Scientist: The target is a DUF2624 domain-containing protein from Caldibacillus debilis: MGFLENLIQMKLKTATGKDVMKISRAFELGINEAAAEKIAAYLRKNPVNILNHSDRLKLVKEISRIAGEQPAKKIYRILSELTR

The starting minibinder is: DAAEEEELREAIISMLERLDEFEEEMRRNGIEDEELEREIRQIRRILEYFLRALGKRLSKESLFRIKVRLFALDWVLDDIEKMIKKKKKKKKN

Folding the sequences together gives this model.
């Protein structure tokens, strides 16, 4: 069961603004390109273990600071579904 | 929602086609990577499972769960594509 999660963990280390924009469009987050790059840069600089609840909350808090509360709330829901 | 289910079905079929292309590219270029082949088989299995699940009546929450996982798999397919390109480059050198 850890197969998909492990692959995602590796991908986060090389996340790009383009990757974040794809998520934003797919889930209608409304994140602009500048915010998307800032989020991607955060992910590359700050290793996130998506299986760790504290790490997920830290990531969501940073997304809220960068892109606003609504996108952050939606990302939290996505991460929660991914780790079930 | 019939429109969302069809959208997800089309995405799955597209991803299955990409996996076929990856295997053909590996075969054409003589790339033998057991770990990568295993990953492709596992992803295909997951996608086929989702395709069968969409043939049933699904709740809105179940559709969202599939959508999240398909998006994650799309990232993984992009990574596999890069790995295949790297191995093609090694073979040429």
């Amino acid at each position: 069961m850890g197969f998909l999660e492990n692959l995602i963990q590796m991908k986060l280390k090389t996340a790009t603004g383009k990757d974040v924009m794809k998520i934003s469009r797919a889930f209608e987050l409304g994140i602009n390109e500048a915010a998307a790059e800032k989020i991607a840069a955060y992910l590359r600089k700050n290793p996130v273990n998506i299986l760790n609840h504290s790490d997920r909350l830290k990531l969501v808090k940073e997304i809220s600071r960068i892109a606003g509360e609504q996108p952050a709330k939606k990302i939290y829901r996505i991460l929660s579904e991914l780790t079930r | 929602d019939a429109a969302e289910e069809e959208e997800l079905r089309e995405a799955i079929i597209s991803m299955l086609e990409r996996l076929d292309e990856f295997e053909e590219e590996m075969r054409r270029n003589g790339i033998e990577d057991e770990e990568l082949e295993r990953e492709i088989r596992q992803i295909r299995r997951i996608l086929e499972y989702f395709l069968r699940a969409l043939g049933k009546r699904l709740s809105k929450e179940s559709l969202f769960r599939i959508k999240v996982r398909l998006f994650a798999l799309d990232w993984v397919l992009d990574d596999i594509e890069k790995m295949i390109k790297k191995k093609k480059k090694k073979k040429k050198n």

Colleague: All structures and binding effects here come from computation, not measurement.

Scientist: Binder Glu39 touches target Phe3, Phe71 lies against target Lys22, Ile23, Ala26 and Phe27, and Asp74 pairs with that lysine. Tell me whether tyrosine, methionine and glutamine in their respective places improve or weaken predicted binding.

Colleague: Neither; it looks about equal, so the starting design remains the parent sequence. Tyr39 adds target Leu7, Met71 keeps only Ile23 and Phe27, and the salt bridge goes. Gains and losses may cancel.

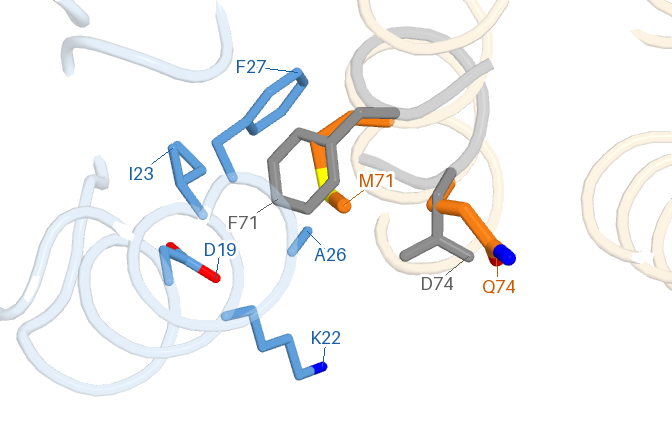
Methionine in place of Phe71 and glutamine in place of Asp74, with old side chains gray, new ones orange, and target residues including Lys22, Ile23 and Phe27 blue. Throughout, dashed lines are the polar contacts of just the one model drawn; a bond that most other predictions lack is treated as absent in the text.

Scientist: Ile43 touches target Phe3, and Phe64 meets target Phe27, Arg77 and Glu81. Would a mutant with leucine in place of Ile43 and methionine in place of Phe64 bind better or worse?

Colleague: Worse than the parent sequence, by prediction. Leu43 still reaches Phe3, but Met64 retains only Phe27. A flexible chain probably covers that patch less well than a flat ring.

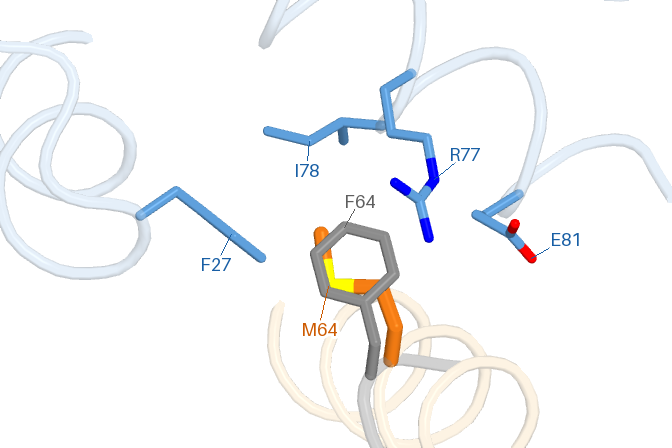
Methionine in place of Phe64, near target Phe27, Arg77 and Glu81.

Scientist: Lys67 hydrogen-bonds to the backbone of target Ala26 and touches Phe27. Ala72 contacts target Leu4 and Ile8, and Leu73 also meets Leu4. Suppose they become alanine, asparagine and methionine, respectively. Is this a poorer binder?

Colleague: Yes, far poorer in the prediction, with no reliable bound arrangement. Losing a hydrogen bond and putting a polar amide against hydrophobic residues could both contribute.

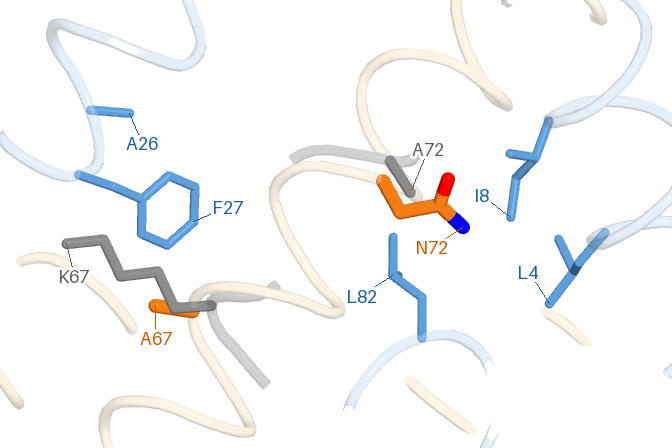
Alanine in place of Lys67 and asparagine in place of Ala72, near target Leu4, Ile8, Ala26 and Phe27.

Scientist: Take tryptophan in place of Glu39, which touches target Phe3; aspartate in place of Ile46, which grazes it; and glycine in place of Asp78, which pairs with target Lys22. Tell me how binding compares.

Colleague: It is predicted to be better, and this becomes the parent sequence. Trp39, on the binder's second helix, covers target Phe3 and Leu7, while Asp46 and Gly78 make no lasting contact. Extra hydrophobic burial may help, though tyrosine reached the same pair without a net gain, and no mutation is isolated.

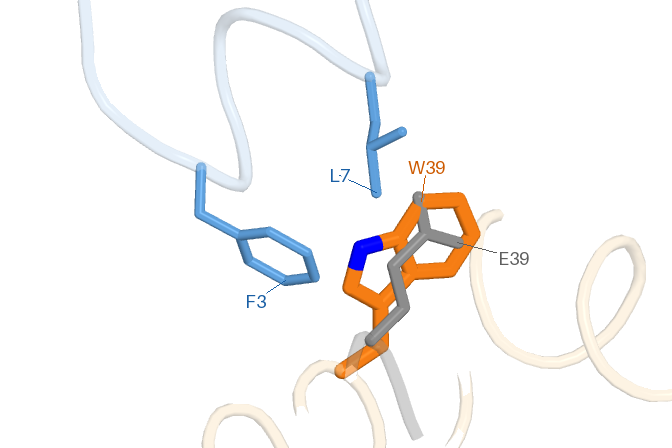
Tryptophan in place of Glu39, beside target Phe3 and Leu7.

Scientist: Gln42 rests on target Phe3, while binder Glu61 and Lys82 have no stable partners. Would glycine, aspartate and methionine in their respective places bind better or worse?

Colleague: Worse, in the model. Asp61 gains a salt bridge to target Arg77, but Gly42 hardly reaches Phe3 and Met82 finds no partner. Glycine may cost both packing and helix stability.

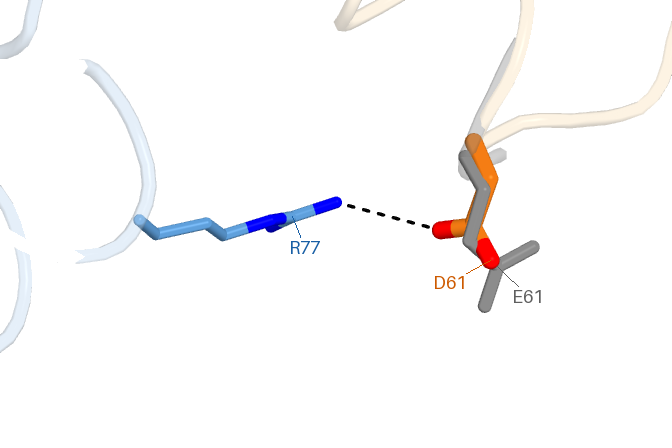
Aspartate in place of Glu61, near target Arg77.

Scientist: Suppose we have aspartate in place of Glu61 and arginine in place of binder Leu77, both positions lacking steady contacts, plus lysine in place of Ala72, which meets target Leu4 and Ile8. A poorer binder?

Colleague: Yes, a poorer one is expected. Asp61 again pairs with target Arg77, and the binder's new arginine has no partner. Lys72 touches target Ile8 and Leu82, while binder Gln42 and Ile43 leave target Phe3. The long lysine may displace the neighboring packing.

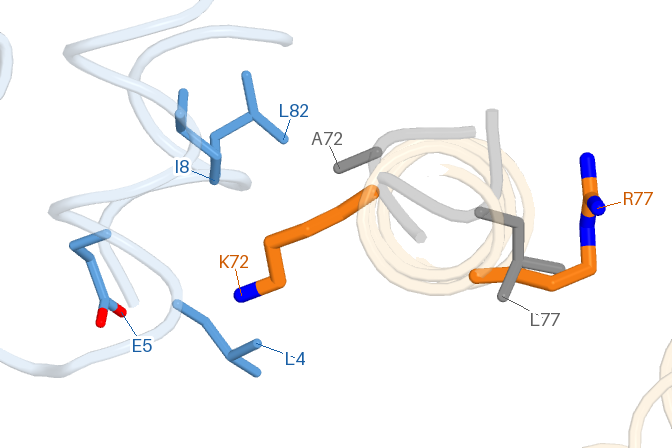
Lysine in place of Ala72 and arginine in place of binder Leu77, with target Leu4, Ile8 and Leu82.

Scientist: Tell me what happens with just aspartate in place of the unpaired Glu61 and lysine in place of Ala72, beside target Leu4 and Ile8.

Colleague: Predicted binding is worse, so the loss doesn't require the arginine. Asp61 forms its salt bridge and Lys72 hydrogen-bonds to the backbone of target Leu82, yet Gln42 and Ile43 again lose target Phe3. The new polar contacts apparently don't compensate.

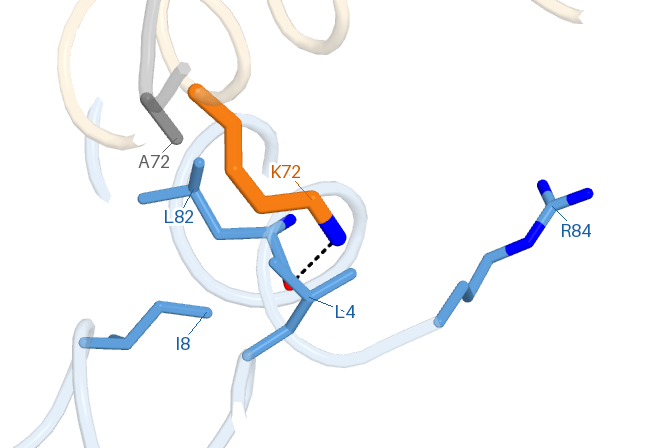
Lysine in place of Ala72, among target Leu4, Ile8 and Leu82.

Scientist: Gln42 and Ile43 both touch target Phe3, and Phe71 spans target Lys22, Ile23, Ala26 and Phe27. Would glycine, alanine and leucine in their respective places bind better or worse?

Colleague: Far worse, by prediction. Gly42 and Ala43 only brush Phe3, and Leu71 keeps Ile23 alone. Thinning two hydrophobic patches at once is the likely cost.

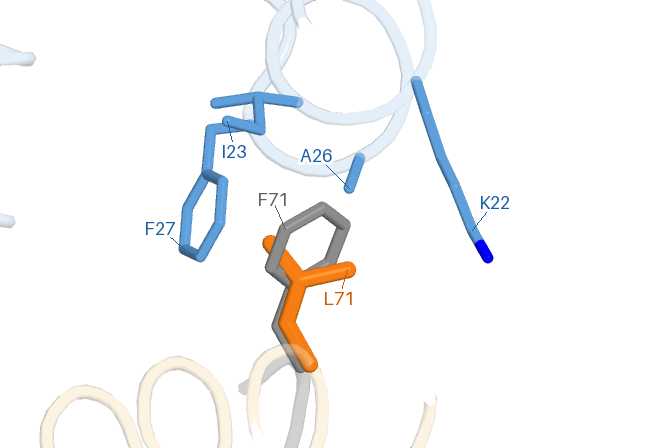
Leucine in place of Phe71, near target Lys22, Ile23, Ala26 and Phe27.

Scientist: Suppose we put methionine in place of Gln42, on target Phe3, with histidine in place of Phe64 and methionine in place of Phe71, the rings flanking target Phe27. Does binding suffer?

Colleague: Yes, heavily in the model, which finds no trustworthy complex. An earlier mutant tolerated Met71, so I suspect the more polar His64, or the loss of both phenylalanines together.

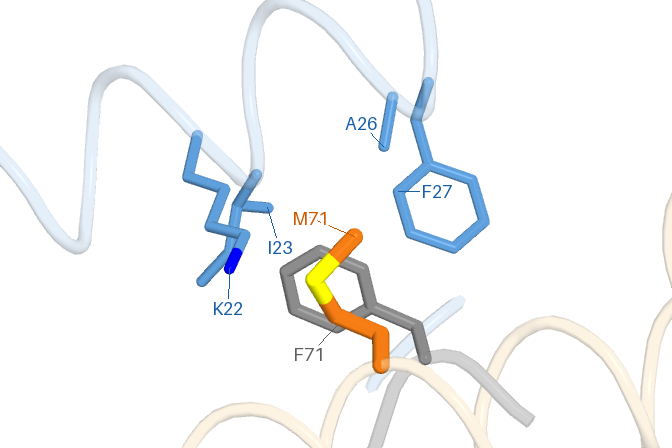
Methionine in place of Phe71, with target Ile23, Ala26 and Phe27.

Scientist: Gln42 touches target Phe3, Arg65 touches target Glu81 near Arg84, and Val68 sits among target Phe27, Ile78, Glu81 and Leu82. Tell me about aspartate in place of Gln42 and isoleucine in place of the other two.

Colleague: Predicted binding is far worse. All three keep their packing partners, although binder Trp39 loses target Phe3. The contacts don't explain so large a drop; crowding by Ile68 is one possibility.

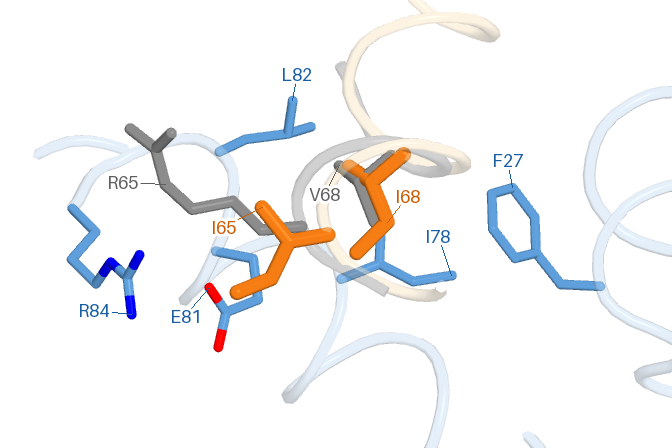
Isoleucine in place of Arg65 and Val68, near target Phe27, Ile78, Glu81 and Leu82.

Scientist: Ala72 meets target Leu4 and Ile8. Trp75 touches target Ile8 and Lys11 and hydrogen-bonds to Asp19. Would lysine in place of Ala72 and isoleucine in place of Trp75 bind better or worse?

Colleague: Worse, as computed. Ile75 keeps only Lys11, and Lys72 adds target Leu82. Gln42 and Ile43 lose target Phe3, as in every Lys72 mutant, which suggests the lysine shifts how the binder sits.

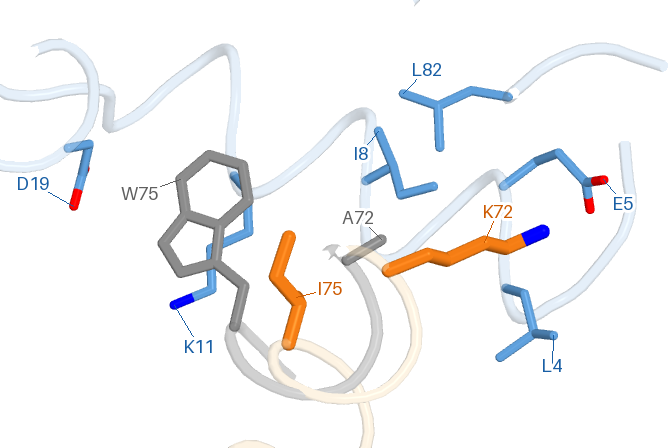
Lysine in place of Ala72 and isoleucine in place of Trp75, near target Leu4, Ile8, Lys11 and Asp19.

Scientist: Suppose we have serine in place of Trp39, on target Phe3 and Leu7; isoleucine in place of Trp75, on target Ile8, Lys11 and Asp19; and arginine in place of binder Ile84, which has no steady contact. A poorer binder?

Colleague: Yes, the prediction is poorer. Ser39 keeps only Phe3, Ile75 only Ile8, and the arginine finds no partner. Reduced packing may matter in this combination, but no single mutation can be blamed.

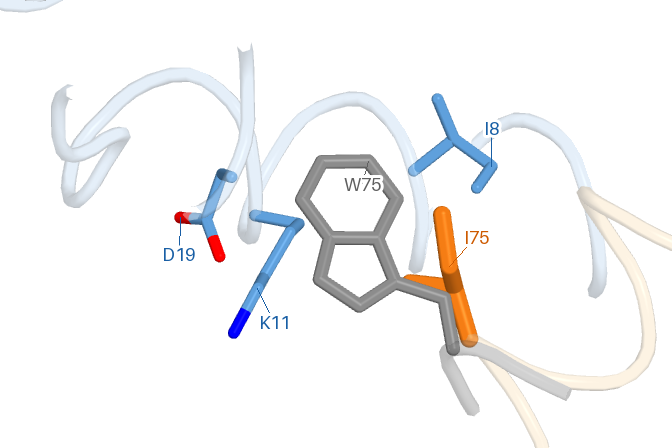
Isoleucine in place of Trp75, near target Ile8, Lys11 and Asp19.

Scientist: Tell me about valine in place of Gln42, on target Phe3, along with valine in place of Phe64 and isoleucine in place of Val68, which both touch target Phe27, Ile78 and Glu81.

Colleague: Modelled binding is far worse. Val42 and Ile68 keep their partners, but Val64 loses steady contact altogether. Valine is probably too short to stand in for the ring.

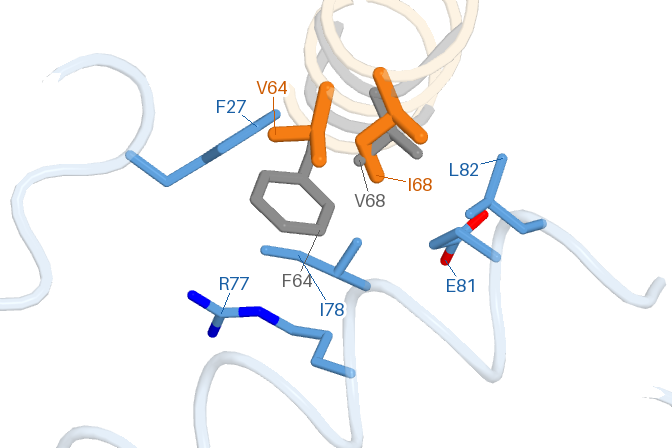
Valine in place of Phe64 and isoleucine in place of Val68, near target Phe27, Arg77, Ile78 and Glu81.

Scientist: Would binding be better or worse with leucine in place of Ile43, on target Phe3, plus glutamate in place of Phe64 and asparagine in place of Phe71, both on target Phe27?

Colleague: Far worse by prediction, with no dependable docked structure. Polar side chains presumably make poor partners for the hydrophobic surface around Phe27.

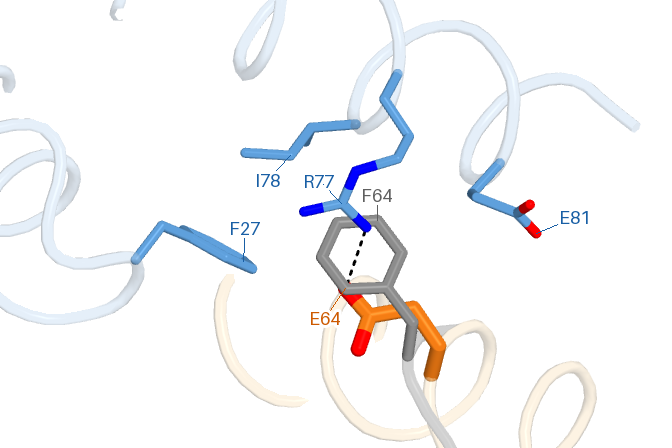
Glutamate in place of Phe64, with target Phe27, Arg77, Ile78 and Glu81.

Scientist: Suppose we put serine in place of Trp39, on target Phe3 and Leu7, and glycine in place of Asp79, which forms a salt bridge with target Lys11. Is the binder poorer?

Colleague: No, it is predicted to be better, and becomes the parent sequence. Ser39 keeps Phe3 and Gly79 just grazes Leu7. Binder Glu35 now reaches Phe3, Gln42 and Ile43 leave it, and Ile43 moves toward target Leu4. Smaller side chains may let the helices resettle, though Ser39 also appeared in a poorer mutant.

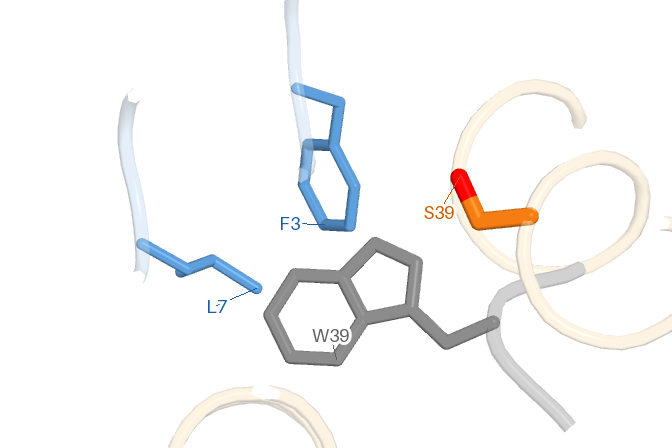
Serine in place of Trp39, beside target Phe3 and Leu7.

Scientist: Trp75 now touches target Lys11, Leu12 and Ile23, while Glu48 and loop residue Arg57 have no regular target contacts. Tell me about isoleucine in place of Trp75, arginine in place of Glu48 and aspartate in place of Arg57.

Colleague: Predicted binding is better, and all three carry forward. Ile75 packs against target Ile8 and Lys11, and binder Arg69 regains a hydrogen bond to the backbone of target Leu82. Arg48 and Asp57 stay off the interface. Ile75 appeared in two poorer mutants, so its fit may depend on context, or the charge changes may help indirectly.

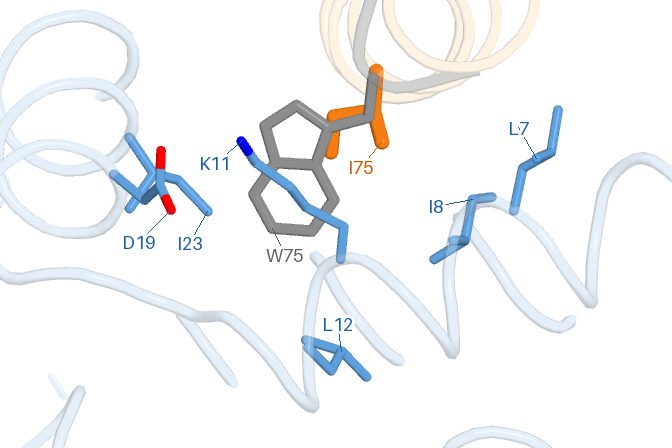
Isoleucine in place of Trp75, with target Ile8, Lys11, Leu12 and Ile23.

Scientist: Binder Glu5 has no steady contact, Ile43 skims target Leu4, and Phe71 covers target Lys22, Ile23, Ala26 and Phe27. Would arginine, alanine and leucine in their respective places bind better or worse?

Colleague: Worse, in the prediction. Arg5 and Ala43 have no partners, Leu71 only brushes target Phe27 and Ile78, and binder Glu35 and Ser39 lose target Phe3. Leucine again seems unable to fill the ring's space.

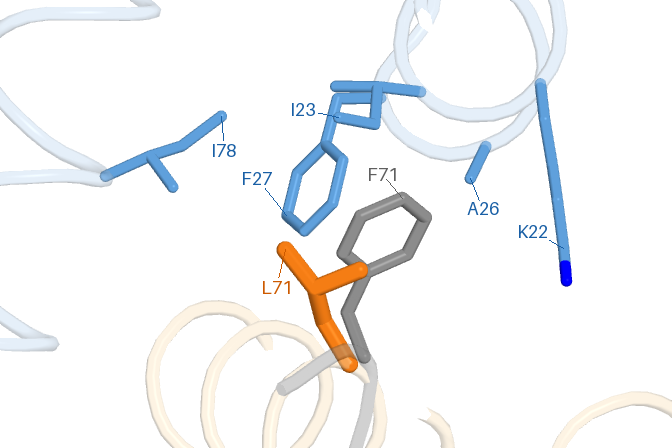
Leucine in place of Phe71, near target Ile23, Phe27 and Ile78.

Scientist: Which design is best overall?

Colleague: The one with Ser39, Asp46, Arg48, Asp57, Ile75, Gly78 and Gly79. It has a confidently modelled interface and is predicted to bind far better than the start: DAAEEEELREAIISMLERLDEFEEEMRRNGIEDEELERSIRQIRRDLRYFLRALGKDLSKESLFRIKVRLFALDIVLGGIEKMIKKKKKKKKN

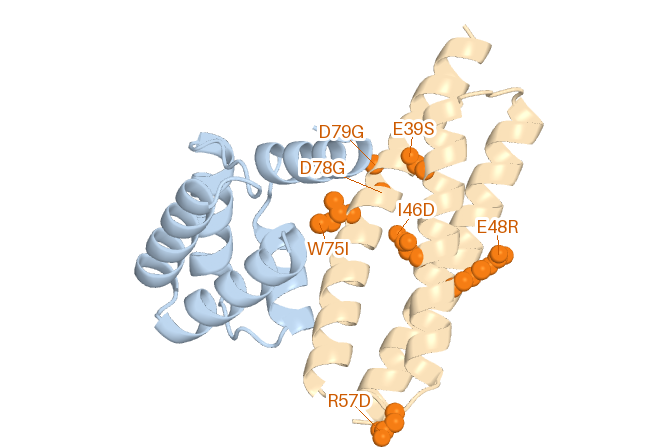
The whole final complex, with the target pale blue, the binder pale orange and side chains that differ from the start as orange spheres.

Scientist: What does this target want from a binder?

Colleague: The predictions favor a hydrophobic face on the binder's third helix: Phe64 and Phe71 around target Phe27, with compact Val68 against target Ile78 and Leu82. Position 72 seems best kept small, and Ile75 and Val76 cover target Ile8. At the edges, binder Lys67 and Arg69 hydrogen-bond to the target backbone, Arg65 pairs with target Glu81, and Asp74 with target Lys22. The second helix covers target Phe3 through Glu35, Leu36 and Ser39, without needing a large aromatic residue.

The predictions argue against replacing Phe64, against leucine or asparagine at 71, isoleucine at 68, and lysine or asparagine at 72, although these mutations all came with others. They also discourage trading packing for charge pairs: every mutant with the Asp61 salt bridge fares worse, while two improvements each give up a salt bridge.